# Editing a nanobody against a DUF4426 domain

The target was a DUF4426 domain-containing protein from an unclassified Photobacterium.

Target sequence: MKQLLVALIVLCSMSFPVSAEQLKNIGELEVHYSTFPSTFLTPDVAKTYRIQRSRYSALINVTVLDTSAEGKPAVAALVKGTARNLIGNQKDLNFREIREGDAIYYIAELTHANEERFRFNIDVSRQSTNGNIQFEQTYFSE

Starting nanobody, numbered sequentially along the chain: DVQLQESGGGLVQAGGSLRLSCAASGSLDSMLAVGWWRQAPGKEREFVARIVLQVLTTLADSVKGRFTISIDSAENTLALQMNRLKPEDTAVYYCFASLDREYWGQGTQVTVSS

Computed backbone of the complex, before any changes:
Amino acid sequence: MKQLLVALIVLCSMSFPVSAEQLKNIGELEVHYSTFPSTFLTPDVAKTYRIQRSRYSALINVTVLDTSAEGKPAVAALVKGTARNLIGNQKDLNFREIREGDAIYYIAELTHANEERFRFNIDVSRQSTNGNIQFEQTYFSE
Amino acid sequence: DVQLQESGGGLVQAGGSLRLSCAASGSLDSMLAVGWWRQAPGKEREFVARIVLQVLTTLADSVKGRFTISIDSAENTLALQMNRLKPEDTAVYYCFASLDREYWGQGTQVTVSS
């Protein structure tokens, strides 16, 4: 019963303002990105990585995979970006690298107001390969 | 210190399904990562699936679309639902959790017959 309820809750939670993971190919790199509320982290994990849990804060994740190598391993990359709201205010995204085994995640914090919409502009580069990701997301603080 | 114990392994026909479960003595929600690895006879241990930061789910390409990983926070268990099993899925499956160090279960055997 509880496993079925968890599965149903996960399926229903797809209607919450959590961005589905997106993928973009940039040369030999397969770049995955997503965004979710900072309150999805438990207090222990947030404390370990010095992330503020707040209904006014979201996380942006970028992961870079090398499709030219067997198994599409995660690789380190330079990840830089900005978020610009509809009024034209721009925030720099400070991506931090989090490693777990052979996995590499780039996580940035973004503070937001309720119903605030941002346009993202994120550059990803590794060696001679460079590319750009653009997307929009509206955040809710409820 | 966290102890992990797998269950749900067994023998199944190709095309069938199994659900593995991992019980933990410490909170799985406090871990950076939780997941499943497997080791076939004579092969190195390989990644199957993991959840990082409670929300970042990754599956190995060989199991995408067939396997699903989930945490039951209330029961403090990690599950691996395995559908459309193939003989090459035959292996010992290990539960894994990490924060500042790695914790591993003792493994459960999954055998898929053709």

All structures and outcomes came from comparing computational predictions, and none was measured.

## 1. D29E+L53E

Nanobody Asp29 (CDR1) made a backbone hydrogen bond to target Thr42, and Leu53 (CDR2) lay against target Leu41 and Ile107. With D29E+L53E, predicted binding came out far weaker, so the starting design remained the parent sequence. No reliable pose emerged, plausibly because Glu53 brought a charge to a hydrophobic patch.

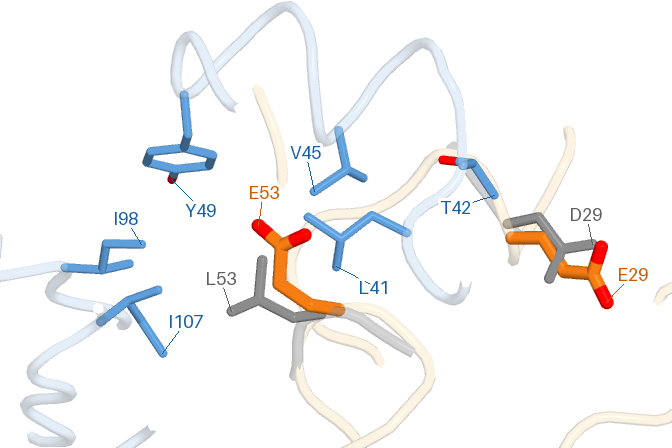
D29E+L53E overlaid on the earlier pose, with old side chains gray, new ones orange and target residues, including Leu41, Thr42 and Ile107, blue. Only one of the repeated predictions is pictured each time, with dashes for its possible hydrogen bonds; only those that persist from model to model count as bonds in the text.

## 2. D29E+L56N

Nanobody Asp29 touched target Thr42, while Leu56 (CDR2) rested on target Phe36, Asn61 and Tyr105. Modelling left the interface about as strong, and neither edit was kept. The pose changed, however. Asn56 hydrogen-bonded to target Phe40 and Thr42, perhaps compensating for its lost packing, and Glu29 approached the like charge of target Asp102.

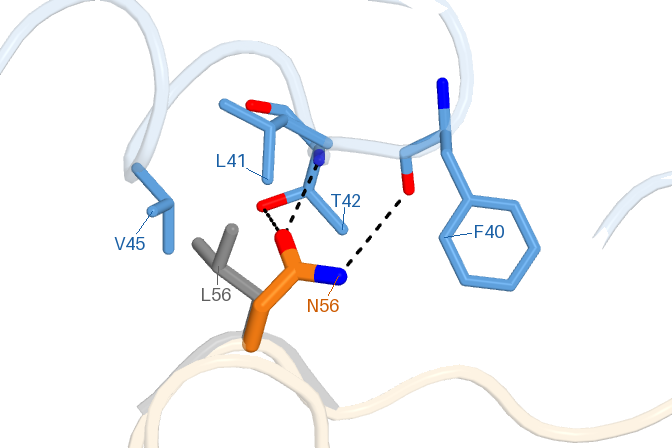
L56N near target Phe40, Leu41, Thr42 and Val45, with the old binder overlaid on the new pose.

## 3. D29Q+M31L

In CDR1, Asp29 bonded to target Thr42 and Met31 grazed target Val45. The variant was predicted to lose affinity and was dropped. Its placement was uncertain, leaving no contacts to explain the loss.

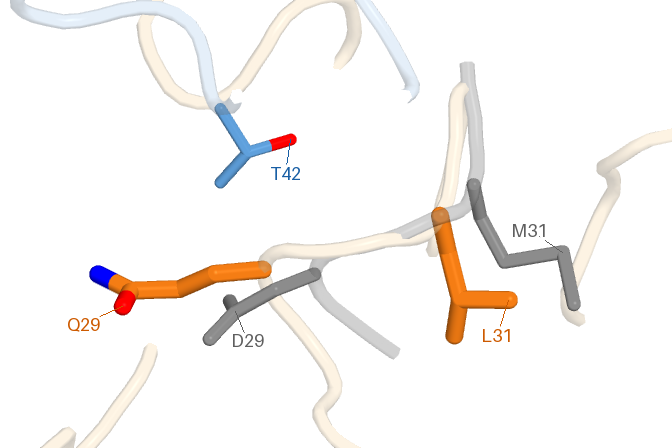
D29Q+M31L beside target Thr42.

## 4. R50Q+V55T

In CDR2, Arg50 formed a salt bridge with target Glu100, and Val55 contacted target Phe36 and Phe40. The computed outcome was a large loss of engagement, and the parent sequence stood. No dependable pose was found. Removing the charge pair or placing a hydroxyl against aromatic rings could each have been costly.

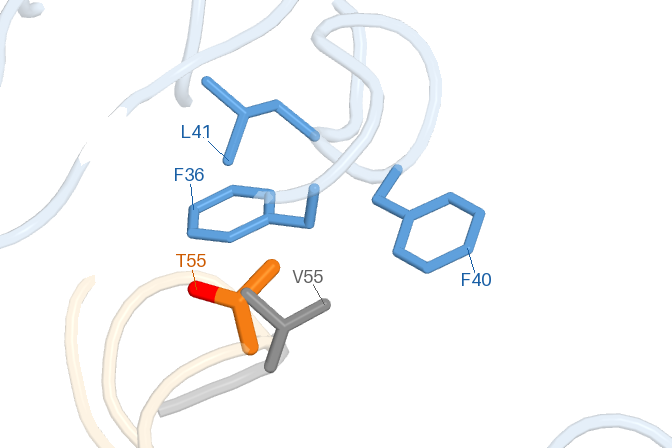
V55T overlaid on the earlier pose near target Phe36, Phe40 and Leu41.

## 5. V52F+L53F

Nanobody Val52 touched target Tyr105, and Leu53 touched target Leu41 and Ile107. The predicted change in binding was an increase, and this variant became the parent sequence. Phe52 reached target Ile98, Glu100 and Tyr105, while Phe53 met target Leu41, Val45, Tyr49, Ile51, Leu59 and Ile98. Nanobody Gln54 also gained contact with target Val45. The rings probably filled this largely hydrophobic surface better, though their contributions could not be separated.

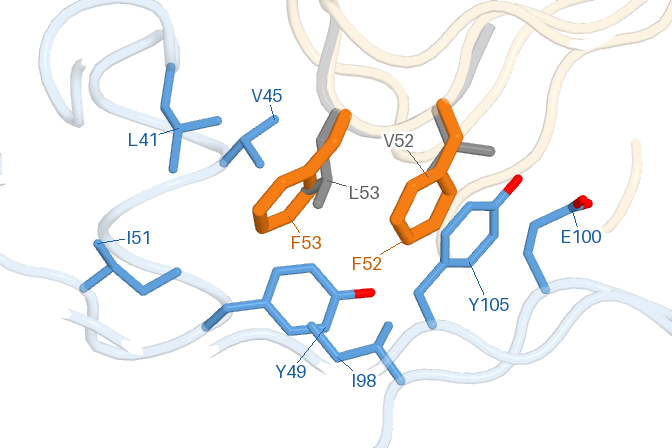
V52F+L53F among target Leu41, Val45, Tyr49, Ile98 and Tyr105.

## 6. D29N+S98G

Nanobody Asp29 bonded to and lay against target Thr42, and Ser98 (CDR3) contacted target Glu100. With D29N+S98G, modelled binding was far weaker than for the parent sequence, which was retained. Asn29 kept only the backbone hydrogen bond, and Gly98 scarcely reached target Glu100. Reduced packing or a more flexible CDR3 may have been responsible.

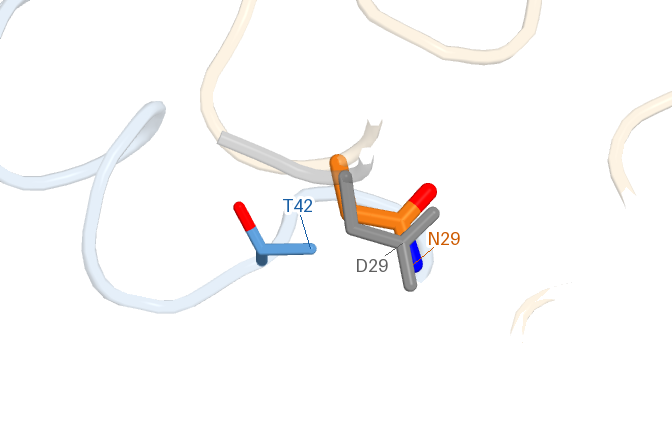
D29N beside target Thr42.

## 7. F52N+F53L

Nanobody Phe52 covered target Ile98, Glu100 and Tyr105, and Phe53 occupied the patch around target Leu41 and Tyr49. The prediction showed a greatly weakened interface, and both edits were discarded. The variant had no settled pose, consistent with smaller side chains, one of them polar, leaving that surface poorly filled.

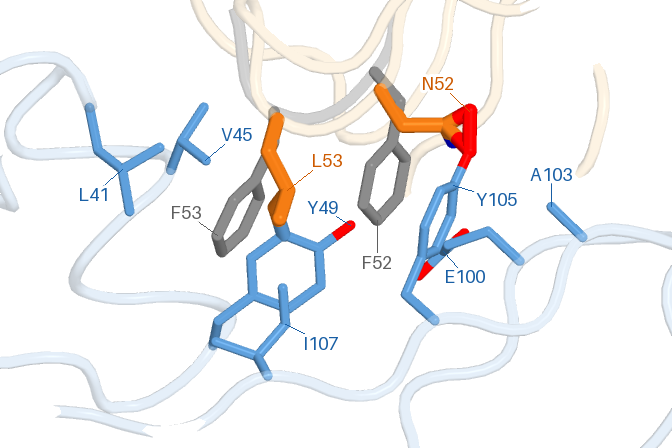
F52N+F53L near target Leu41, Tyr49, Glu100 and Tyr105.

## 8. Q54N+L56I

In CDR2, Gln54 touched target Thr42 and Val45, and Leu56 touched target Phe36, Asn61 and Tyr105. The variant was expected to roughly match the affinity of the parent sequence and was not adopted. Asn54 only brushed target Phe40, Ile56 kept target Phe36 and Asn61, and Asp29 lost its packing against target Thr42. Conserving each side chain's chemistry apparently sufficed.

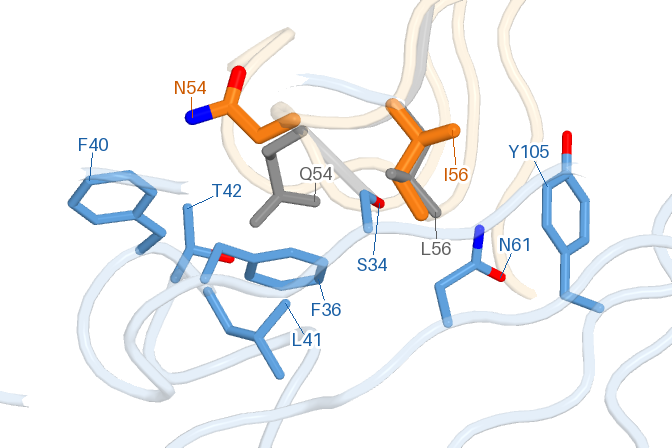
Q54N+L56I near target Phe36, Phe40, Thr42 and Asn61.

## 9. L56T+F96Y

Nanobody Leu56 sat against target Phe36, Asn61 and Tyr105, and Phe96 (CDR3) against target Glu100. The modelled result for engagement was a large loss, so neither edit was retained. No trustworthy pose resulted. Threonine may have been too small and polar for the aromatic site, although the hydroxyl added at nanobody position 96 could also have interfered.

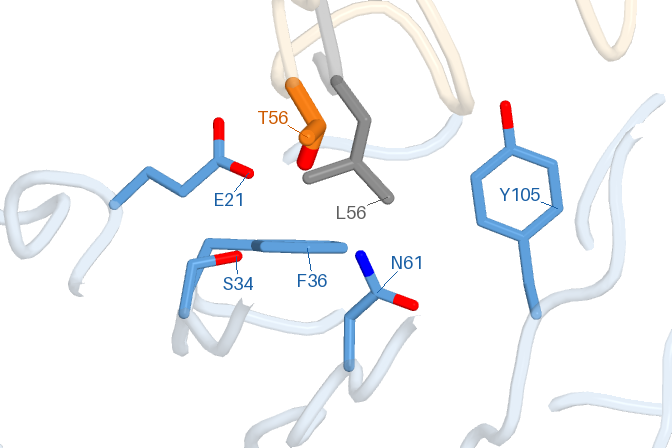
L56T near target Phe36, Asn61 and Tyr105.

## 10. D29S+A33V

In CDR1, Asp29 contacted target Thr42, and Ala33 contacted target Glu100. Computed binding showed a large decrease, and the variant was rejected. Ser29 kept the backbone hydrogen bond, Val33 still touched target Glu100, and nanobody Leu99 gained target Thr48. However, nanobody Leu32, Arg50 and Phe52 all lost contact with that glutamate, suggesting that the bulkier valine displaced it.

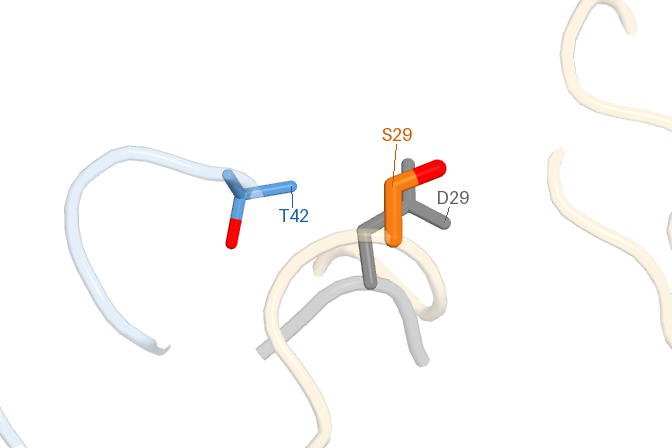
D29S beside target Thr42.

## 11. L56Q+F96V

Nanobody Leu56 met target Phe36, Asn61 and Tyr105, while Phe96 met target Glu100. With L56Q+F96V, predicted binding came out far weaker, leaving the parent sequence unchanged. The complex could not be placed reliably. A polar amide probably replaced leucine poorly in this pose, and losing the Phe96 ring may have added to the cost.

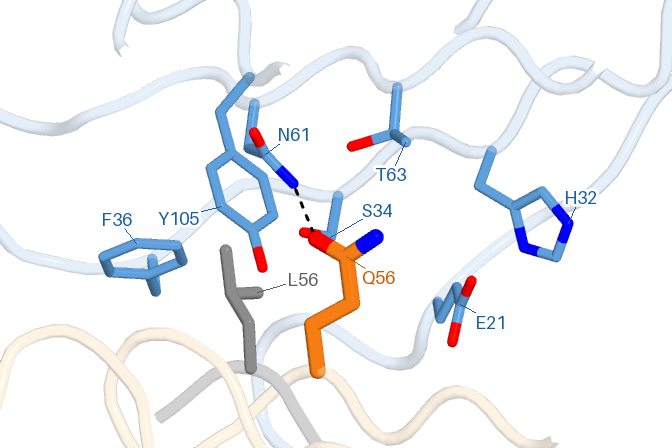
L56Q near target Ser34, Phe36, Asn61 and Tyr105.

## 12. S30N+S98G

Nanobody Ser30 (CDR1) hydrogen-bonded to target Asp44, and Ser98 touched target Glu100. Modelling indicated a much weaker interface, and the edits were set aside. No clear pose formed. Both edits removed a small hydroxyl side chain beside a target carboxylate, which may explain the loss.

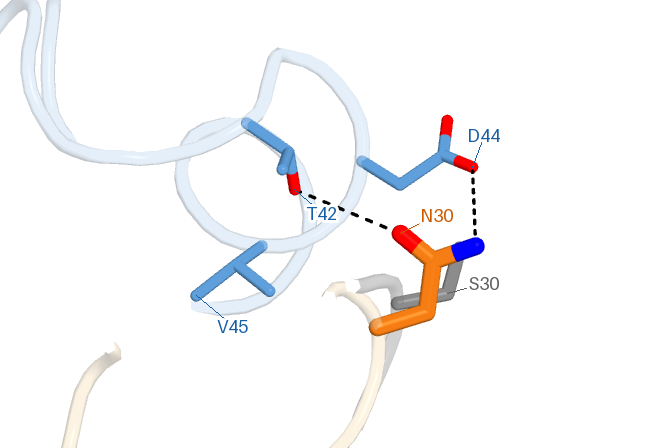
S30N near target Thr42, Asp44 and Val45.

## 13. D29L+F52N

Nanobody Asp29 bonded to target Thr42, and Phe52 lay across target Ile98, Glu100 and Tyr105. This variant was predicted to lose much of its affinity and was not kept. Its pose was unresolved, as in variant 7. The shared F52N edit pointed to a role for hydrophobic packing there, without isolating it.

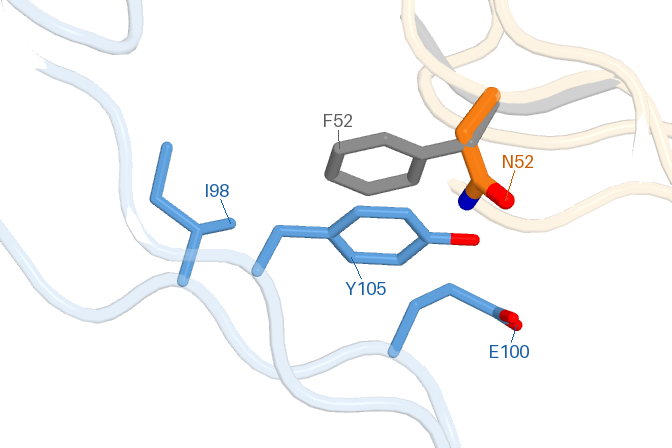
F52N overlaid on the earlier pose near target Ile98, Glu100 and Tyr105.

## 14. F53M+Q54N

Nanobody Phe53 filled the hydrophobic patch around target Leu41, and Gln54 touched target Thr42 and Val45. The predicted outcome for engagement was an improvement, and both edits entered the parent sequence. Met53 contacted target Leu41, Val45 and Tyr49. Asn54 lay against target Thr42, where Asp29 lost its packing. Methionine preserved the hydrophobic character, but the reduced contacts did not explain the gain.

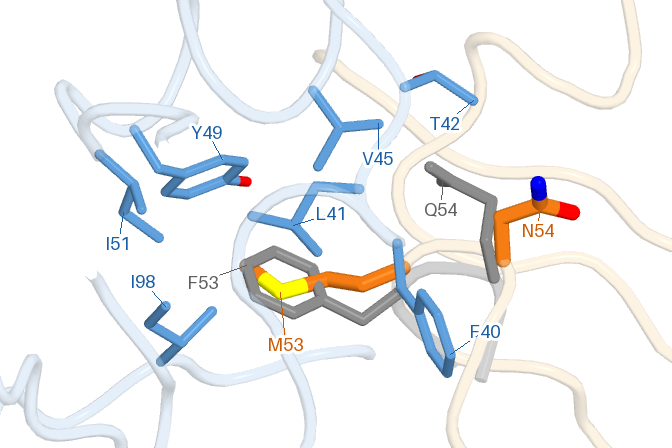
F53M+Q54N near target Leu41, Thr42, Val45 and Tyr49.

## 15. S30L+M53H

Nanobody Ser30 hydrogen-bonded to target Asp44, and Met53 rested on target Leu41, Val45 and Tyr49. The modelled change in binding was a steep decrease, and the variant was dropped. No credible pose emerged. Both edits plausibly mismatched their surroundings, putting leucine beside a carboxylate and polar histidine in a hydrophobic patch.

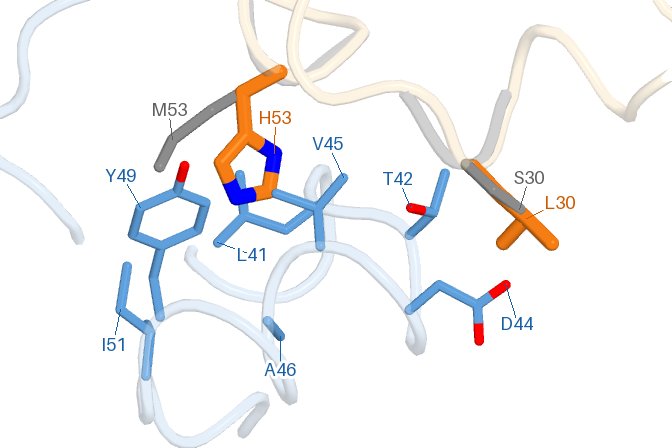
S30L+M53H overlaid on the earlier pose near target Leu41, Asp44, Val45 and Tyr49.

## 16. F96L+S98P

In CDR3, Phe96 lay against target Glu100, and Ser98 hydrogen-bonded to it. With F96L+S98P, computed binding was far weaker, and the parent sequence was retained. Leu96 made no consistent target contact, and Pro98 only skimmed the glutamate. Proline cannot donate a hydrogen bond and may also have distorted the loop.

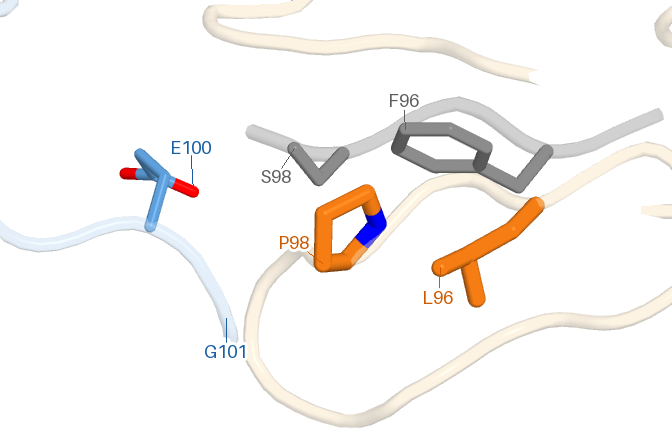
F96L+S98P beside target Glu100 and Gly101.

## 17. L56R+S98N

Nanobody Leu56 contacted target Phe36, Asn61 and Tyr105, and Ser98 bonded to target Glu100. The edits severely weakened the modelled interface and were discarded. The pose was uncertain. A long, charged arginine may have fitted the leucine site badly, or asparagine may have disrupted the serine's hydrogen bond.

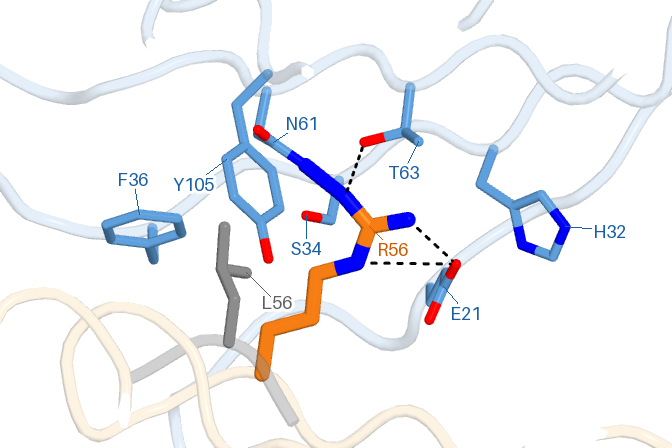
L56R near target Glu21, Phe36, Asn61 and Tyr105.

## 18. L32A+M53F

Nanobody Leu32 (CDR1) touched target Tyr49 and Glu100, and Met53 touched target Leu41, Val45 and Tyr49. The variant was predicted to gain affinity and became the parent sequence. Ala32 retained target Tyr49, while Phe53 added target Phe36, Ile51, Leu59, Ile98 and Ile107 to the methionine's contacts.

Elsewhere, Asn54 hydrogen-bonded to the backbone of target Phe40, Val55 reached target Val18, and Leu99 reached target Val45. Ser30 lost its packing against target Asp44, and Arg50 lost its salt bridge. Alanine may have let the ring seat more fully, but neither edit was tested alone.

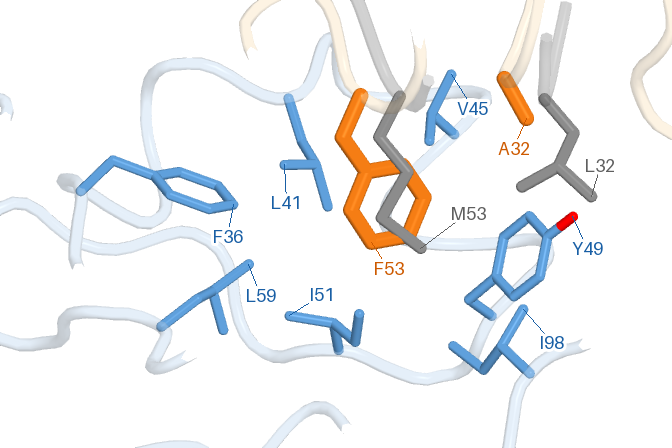
L32A+M53F among target Phe36, Leu41, Tyr49, Ile51 and Leu59.

## The best design and what the target favors

Variant 18 was the best design, differing from the start by L32A+V52F+L53F+Q54N. Its predicted binding was far stronger than that of the starting nanobody, and its interface was modelled with confidence.

Final sequence: DVQLQESGGGLVQAGGSLRLSCAASGSLDSMAAVGWWRQAPGKEREFVARIFFNVLTTLADSVKGRFTISIDSAENTLALQMNRLKPEDTAVYYCFASLDREYWGQGTQVTVSS

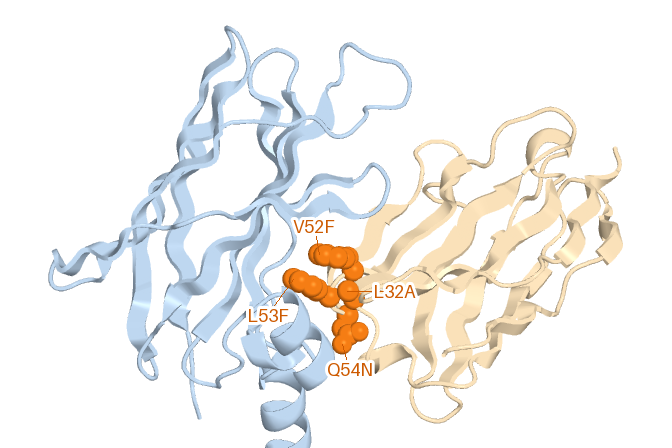
The final complex, with the target pale blue, the nanobody pale orange and side chains that differ from the start as orange spheres.

The predictions favored a hydrophobic CDR2. Phe52 covered target Tyr105, phenylalanine or methionine at position 53 occupied the patch around target Leu41, Val45 and Tyr49, and Val55 and leucine or isoleucine at position 56 met target Phe36. Around this core they favored small alanines at nanobody positions 32 and 33, with hydrogen bonds from Asp29, Asn54 and Ser98 to target Thr42, Phe40 and Glu100, respectively. The Arg50 salt bridge was absent from the best design.

The predictions generally disfavored polar or charged residues at nanobody positions 52, 53, 55 and 56, although Asn56 was tolerated in a different pose. Variants that enlarged nanobody Ala33 or replaced Ser30, Phe96 or Ser98 also fared poorly, as did most that replaced Asp29. Because all edits came in pairs, these preferences for individual positions remained inferences.